# Antibody Fv design against a Desulfobotulus nucleotidyltransferase domain-containing protein

Target sequence: MEGDRAFGLPDGVLAKIIEAVFACEGVRELLLFGSRAKGNFRTGSDIDLALVGEGLTLKDLNRIRVRLDDLCLPYTIDLVDYGNIQDLRVKAHIDRKGIVLASRNEKKAVPFCQ

Starting Fv (heavy chain H: and light chain L:, each numbered sequentially): VH: EVKLLESGGGLVKPGGSLKLSCTASGISVNTLLMSWVRQIPEKRLEWVASIESVGNTFYPDSVAGRFTISRDNVRNILYLQMSSLRSEDTALYYCARNNIFNYWGQGTLVTVSS VL: DIVMTQAAFSNPVTLGTSASISCRSTKSLLDGQGNTVLYWYLQKPGQSPQLLIYQLSNRASGVPNRFSSSGSGTDFTLRISRVEAEDVGVYYCAQNLDDTYTFGGGTKLEIK

All structures here are predictions, and the binding outcomes are computed from them, not measured.

## Mutant 1

The changes are H:leucine 32 to tyrosine and H:serine 53 to threonine. H:Leu32 rests against target Leu31 and Tyr82, with a backbone hydrogen bond to the latter; H:Ser53 hydrogen-bonds to target Tyr82 and Asp95.

Predicted binding is sharply reduced, and the starting Fv remains the working design. No reliable complex emerges. Either larger side chain could crowd the area around Tyr82.

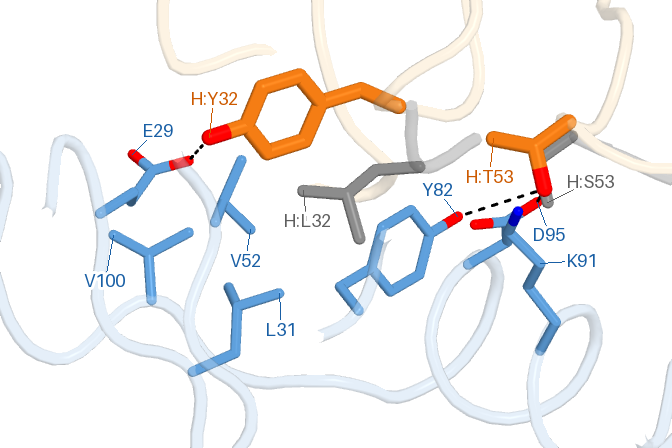
H:Leu32 to tyrosine and H:Ser53 to threonine near target Leu31, Tyr82 and Asp95, with old side chains gray, new ones orange and target residues blue. The close-ups each come from a single predicted structure, whose polar contacts are dashed; only those that persist from model to model count as bonds in the text.

## Mutant 2

The change is L:glycine 34 to leucine, at a CDR-L1 position with no lasting target contact.

Predicted binding is improved, and this becomes the working design. Leucine lies against target Gly39 and Phe41 and forms a main-chain hydrogen bond with Gly39, while L:Asp31 gains a salt bridge to target Lys97. These gains apparently outweigh L:Gln33 leaving target Lys38 and Asn40.

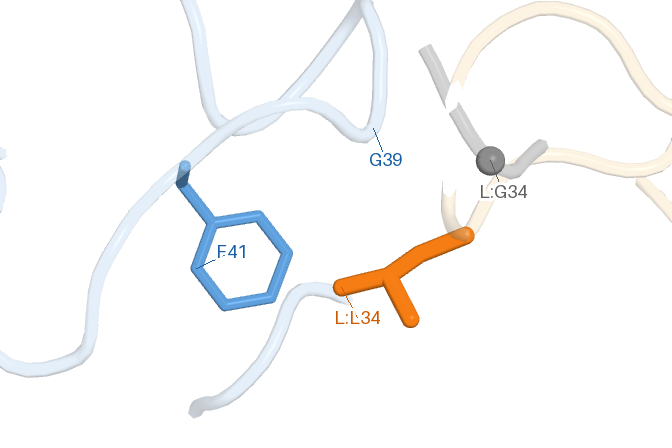
L:Gly34 to leucine beside target Gly39 and Phe41, with the old binder overlaid on the new pose.

## Mutant 3

In CDR-L3, where the side chain touches target Arg96, the change is L:aspartate 99 to glutamate.

With predicted binding unchanged, aspartate stays. Glutamate keeps the contact and forms salt bridges to target Arg96 and Lys97, but the longer acid brings no evident advantage.

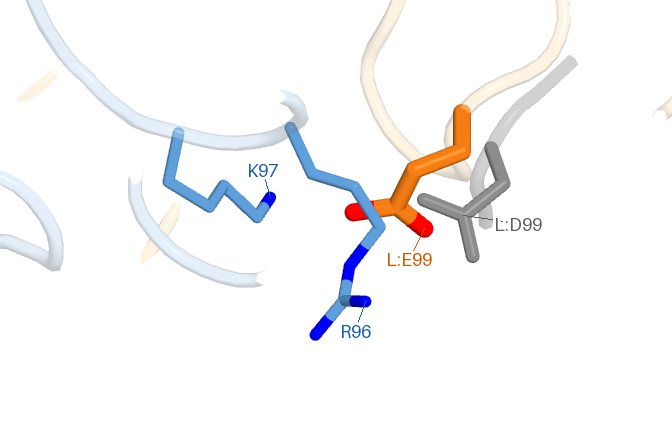
L:Asp99 to glutamate near target Arg96 and Lys97.

## Mutant 4

This mutant changes H:leucine 32 to phenylalanine, at the CDR-H1 contact with target Leu31 and Tyr82.

Predicted binding is greatly reduced, so leucine is kept. The Fv has no dependable placement. Together with mutant 1, this suggests that an aromatic ring is too bulky here.

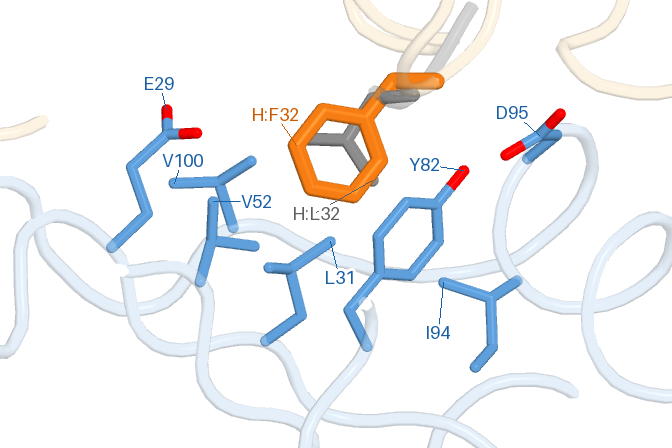
H:Leu32 to phenylalanine near target Leu31, Val52 and Tyr82.

## Mutant 5

The change is L:asparagine 58 to phenylalanine. This CDR-L2 asparagine only grazes target Ala6 and Phe7.

The result is improved predicted binding and a new working design. The ring settles against both residues, probably suiting their nonpolar surface better than an amide. The pose shifts: H:Ile100 and L:Tyr54 reach target Val100, while L:Leu34 leaves target Gly39 and L:Tyr54 leaves Phe7.

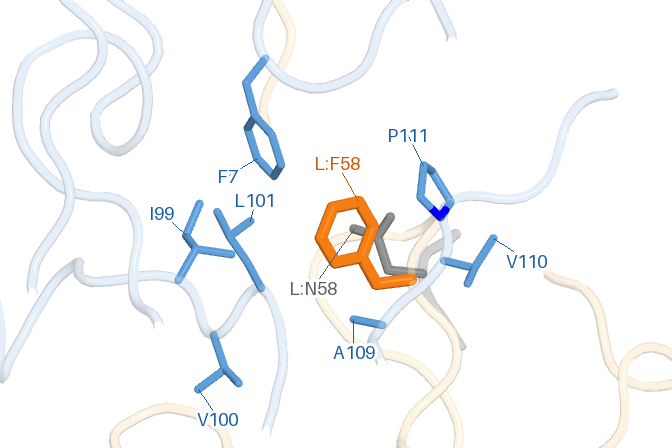
L:Asn58 to phenylalanine near target Phe7, Ile99 and Val100, with the old binder overlaid on the new pose.

## Mutant 6

This mutant combines H:glutamate 52 to aspartate with H:isoleucine 100 to aspartate. H:Glu52 touches target Ala92, Asp95 and Arg96, forming a salt bridge with the arginine; H:Ile100 touches target Val100.

Predicted binding is improved, and both changes join the working design. The local contacts do not explain it: H:Asp52 loses the salt bridge and sits against the like-charged Asp95, and H:Asp100 has no stable partner. A shift in pose may help, returning L:Leu34 to target Gly39 and bringing L:Tyr54 onto target Ile99. Neither change can be credited alone.

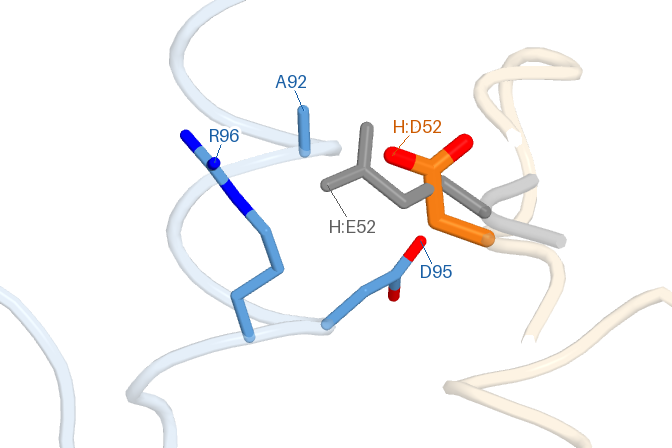
H:Glu52 to aspartate beside target Ala92, Asp95 and Arg96.

## Mutant 7

The change is L:tyrosine 54 to asparagine, in a framework residue that leans on target Ile99.

Predicted binding is reduced, so tyrosine stays. Asparagine only brushes target Ile99 and Val100, and as the pose moves, L:Asp31 and L:Leu34 lose target Lys97 and Gly39, respectively. The ring probably supplies nonpolar contact that also steadies the light chain.

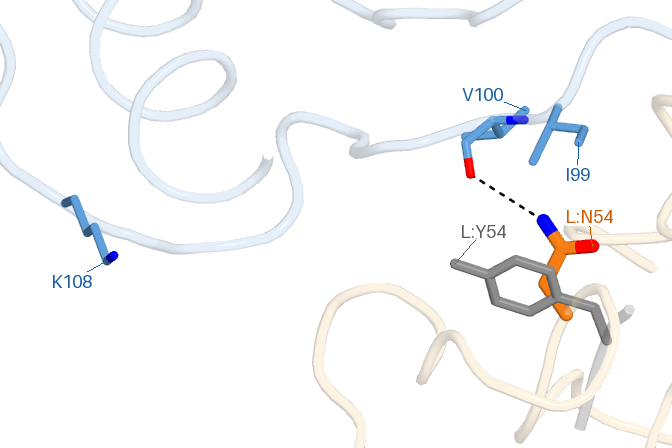
L:Tyr54 to asparagine near target Ile99 and Val100.

## Mutant 8

The change is H:serine 53 to alanine. This CDR-H2 serine hydrogen-bonds through its hydroxyl to target Tyr82 and Asp95, and through its backbone to Asp95.

The mutant shows reduced predicted binding and is dropped. Alanine keeps the backbone bond and touches target Lys91, which apparently cannot make up for the hydroxyl's two partners.

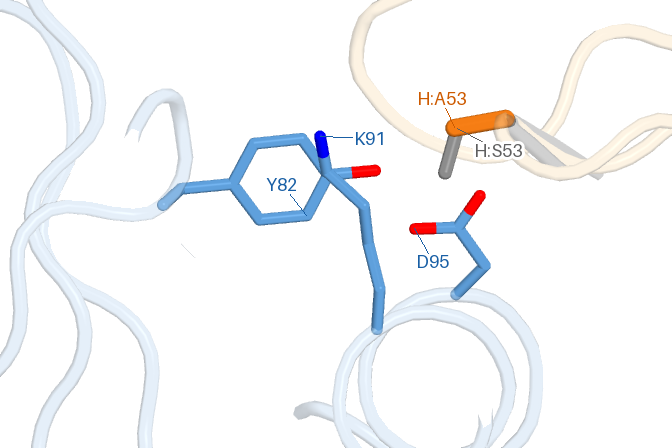
H:Ser53 to alanine among target Tyr82, Lys91 and Asp95.

## Mutant 9

The change is L:serine 61 to glycine. In CDR-L2, the serine touches target Glu106 and hydrogen-bonds to its backbone.

Predicted binding holds level, and the working design stands. Glycine makes no lasting contact, suggesting that the Glu106 interaction is dispensable. Elsewhere, L:Tyr54 gains a bond to the target Val100 backbone and L:Leu34 loses target Gly39.

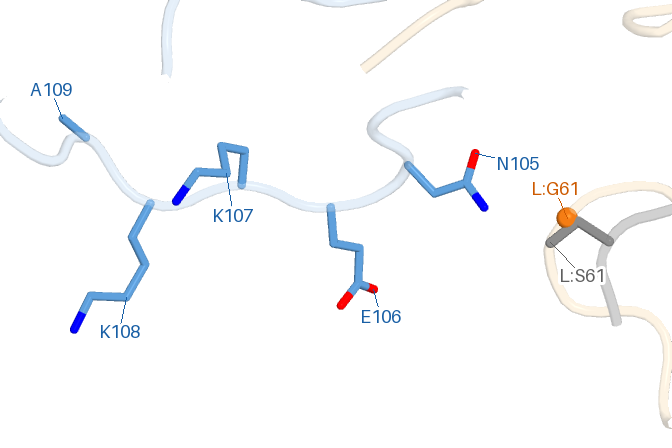
L:Ser61 to glycine beside target Asn105, Glu106 and Lys107.

## Mutant 10

This mutant pairs H:asparagine 99 to isoleucine with L:leucine 34 to glycine. H:Asn99, in CDR-H3, touches target Arg96 and hydrogen-bonds to the backbone of Asp95, Arg96 and Gly98; L:Leu34 covers target Gly39 and Phe41.

Predicted binding is heavily reduced, and neither change is kept. Isoleucine touches target Arg96 and Lys97, but its side chain cannot hydrogen-bond. Glycine gives up the CDR-L1 contacts, and the pose shifts. Both losses plausibly contribute.

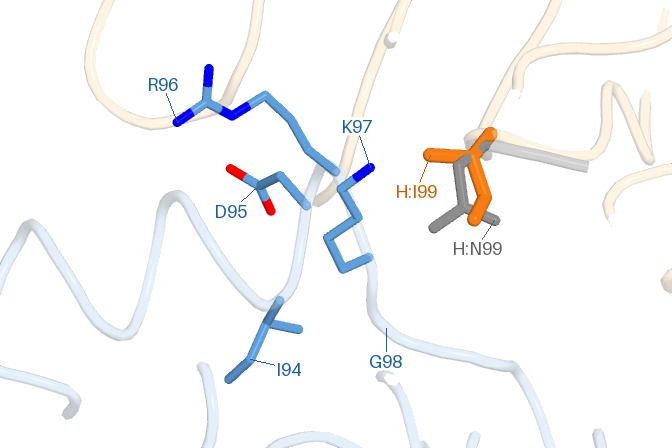
H:Asn99 to isoleucine beside target Asp95, Arg96, Lys97 and Gly98.

## Mutant 11

The change is H:asparagine 99 to aspartate, in the residue bonded to the target backbone at Asp95, Arg96 and Gly98.

Here predicted binding is greatly reduced, so asparagine stays. No trustworthy pose is found. Aspartate is similar in size but lacks the amide's hydrogen-bond donor, and its charge would likely be unwelcome among backbone carbonyls at a helix end.

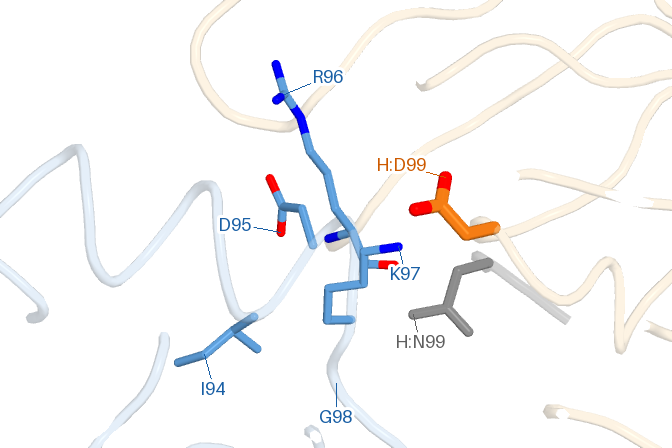
H:Asn99 to aspartate near target Asp95, Arg96 and Gly98.

## Mutant 12

The change is H:leucine 33 to isoleucine, at a CDR-H1 position that just skims target Asp95.

Predicted binding is unchanged, and leucine remains. Isoleucine sits more closely against Asp95, but nonpolar contact with an acid probably offers little.

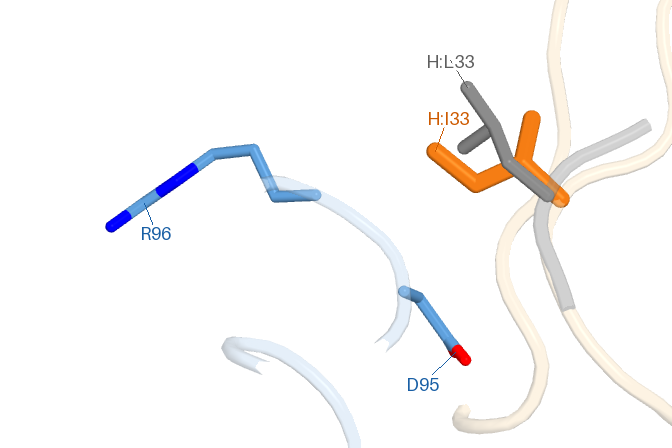
H:Leu33 to isoleucine near target Asp95 and Arg96.

## Mutant 13

The changes are H:leucine 33 to isoleucine and L:leucine 34 to methionine. The first leucine skims target Asp95; the second covers target Gly39 and Phe41, with a main-chain bond to Gly39.

The pair leaves predicted binding unchanged and is not adopted. Both new residues reproduce the old contacts, suggesting that these sites tolerate similar nonpolar side chains.

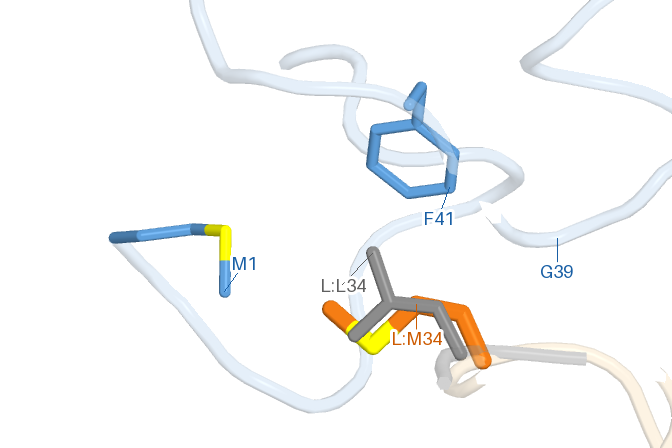
L:Leu34 to methionine beside target Gly39 and Phe41.

## Mutant 14

The change is L:asparagine 96 to serine, at a CDR-L3 position without a persistent target contact.

Predicted binding stays about the same, as does the working design. Serine also finds no partner, which likely explains the lack of effect.

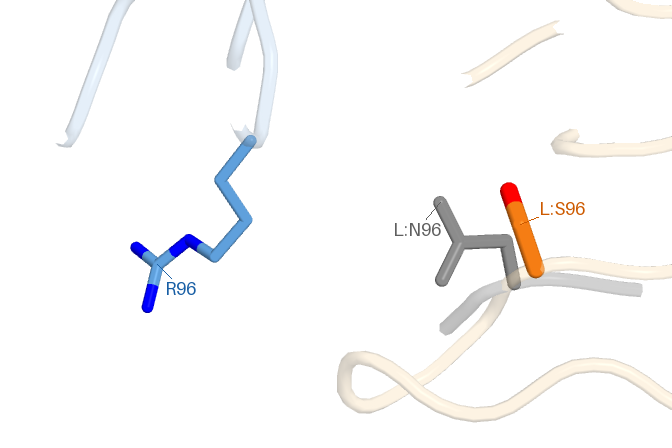
L:Asn96 to serine, shown with target Arg96.

## Mutant 15

Both changes lie in CDR-L1: L:aspartate 31 to glutamate and L:leucine 34 to glutamine. L:Asp31 forms a salt bridge with target Lys97, and L:Leu34 covers target Gly39 and Phe41.

Predicted binding is improved, and both enter the working design. Glutamate keeps the salt bridge and also lies against Lys97. Glutamine retains leucine's contacts and adds hydrogen bonds to the backbone of Gly39 and Phe41, while L:Asp99 regains a salt bridge to Lys97. Either change, or both, may be responsible.

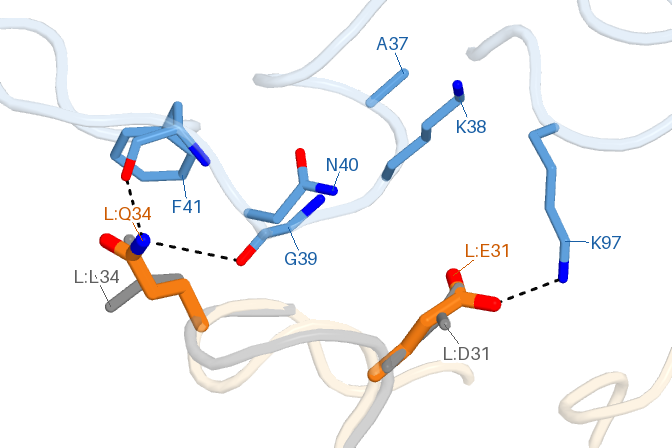
L:Asp31 to glutamate and L:Leu34 to glutamine near target Gly39, Phe41 and Lys97.

## Best design and target preferences

Mutant 15 is the best design overall, with a confidently modelled interface and predicted binding greatly improved over the start. It carries H:Asp52, H:Asp100, L:Glu31, L:Gln34 and L:Phe58.

Final Fv: VH: EVKLLESGGGLVKPGGSLKLSCTASGISVNTLLMSWVRQIPEKRLEWVASIDSVGNTFYPDSVAGRFTISRDNVRNILYLQMSSLRSEDTALYYCARNNDFNYWGQGTLVTVSS VL: DIVMTQAAFSNPVTLGTSASISCRSTKSLLEGQQNTVLYWYLQKPGQSPQLLIYQLSFRASGVPNRFSSSGSGTDFTLRISRVEAEDVGVYYCAQNLDDTYTFGGGTKLEIK

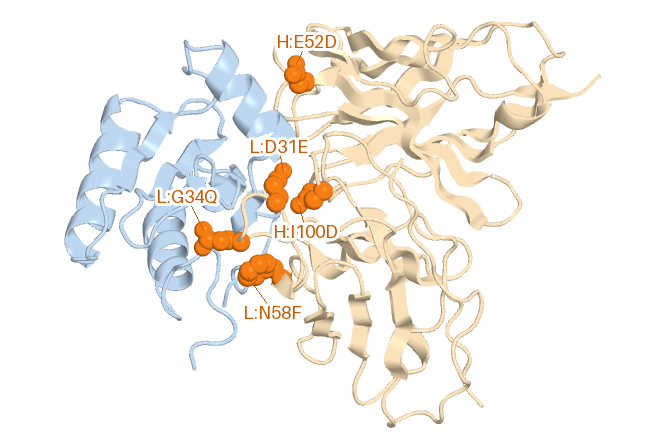
The final complex, with the target pale blue, the binder pale orange and side chains that differ from the start as orange spheres.

On the heavy chain, the predictions favor leucine at H:32 against target Leu31 and Tyr82, a small hydroxyl at H:53 for target Tyr82 and Asp95, and a neutral amide at H:99 for the target backbone from Asp95 to Gly98. The salt bridge from H:Arg97 to target Glu29 is also present in the final model, though untested.

On the light chain, they favor aromatic rings at L:54 and L:58, facing target Ile99 and Ala6/Phe7, and acids at L:31 and L:99 for target Lys97 and Arg96. L:34 benefits from a side chain that covers target Gly39 and Phe41, with glutamine, alongside L:Glu31, faring best.

They disfavor aromatics at H:32, losing the H:53 hydroxyl, replacing the H:99 amide, and small residues at L:34, L:54 and L:58.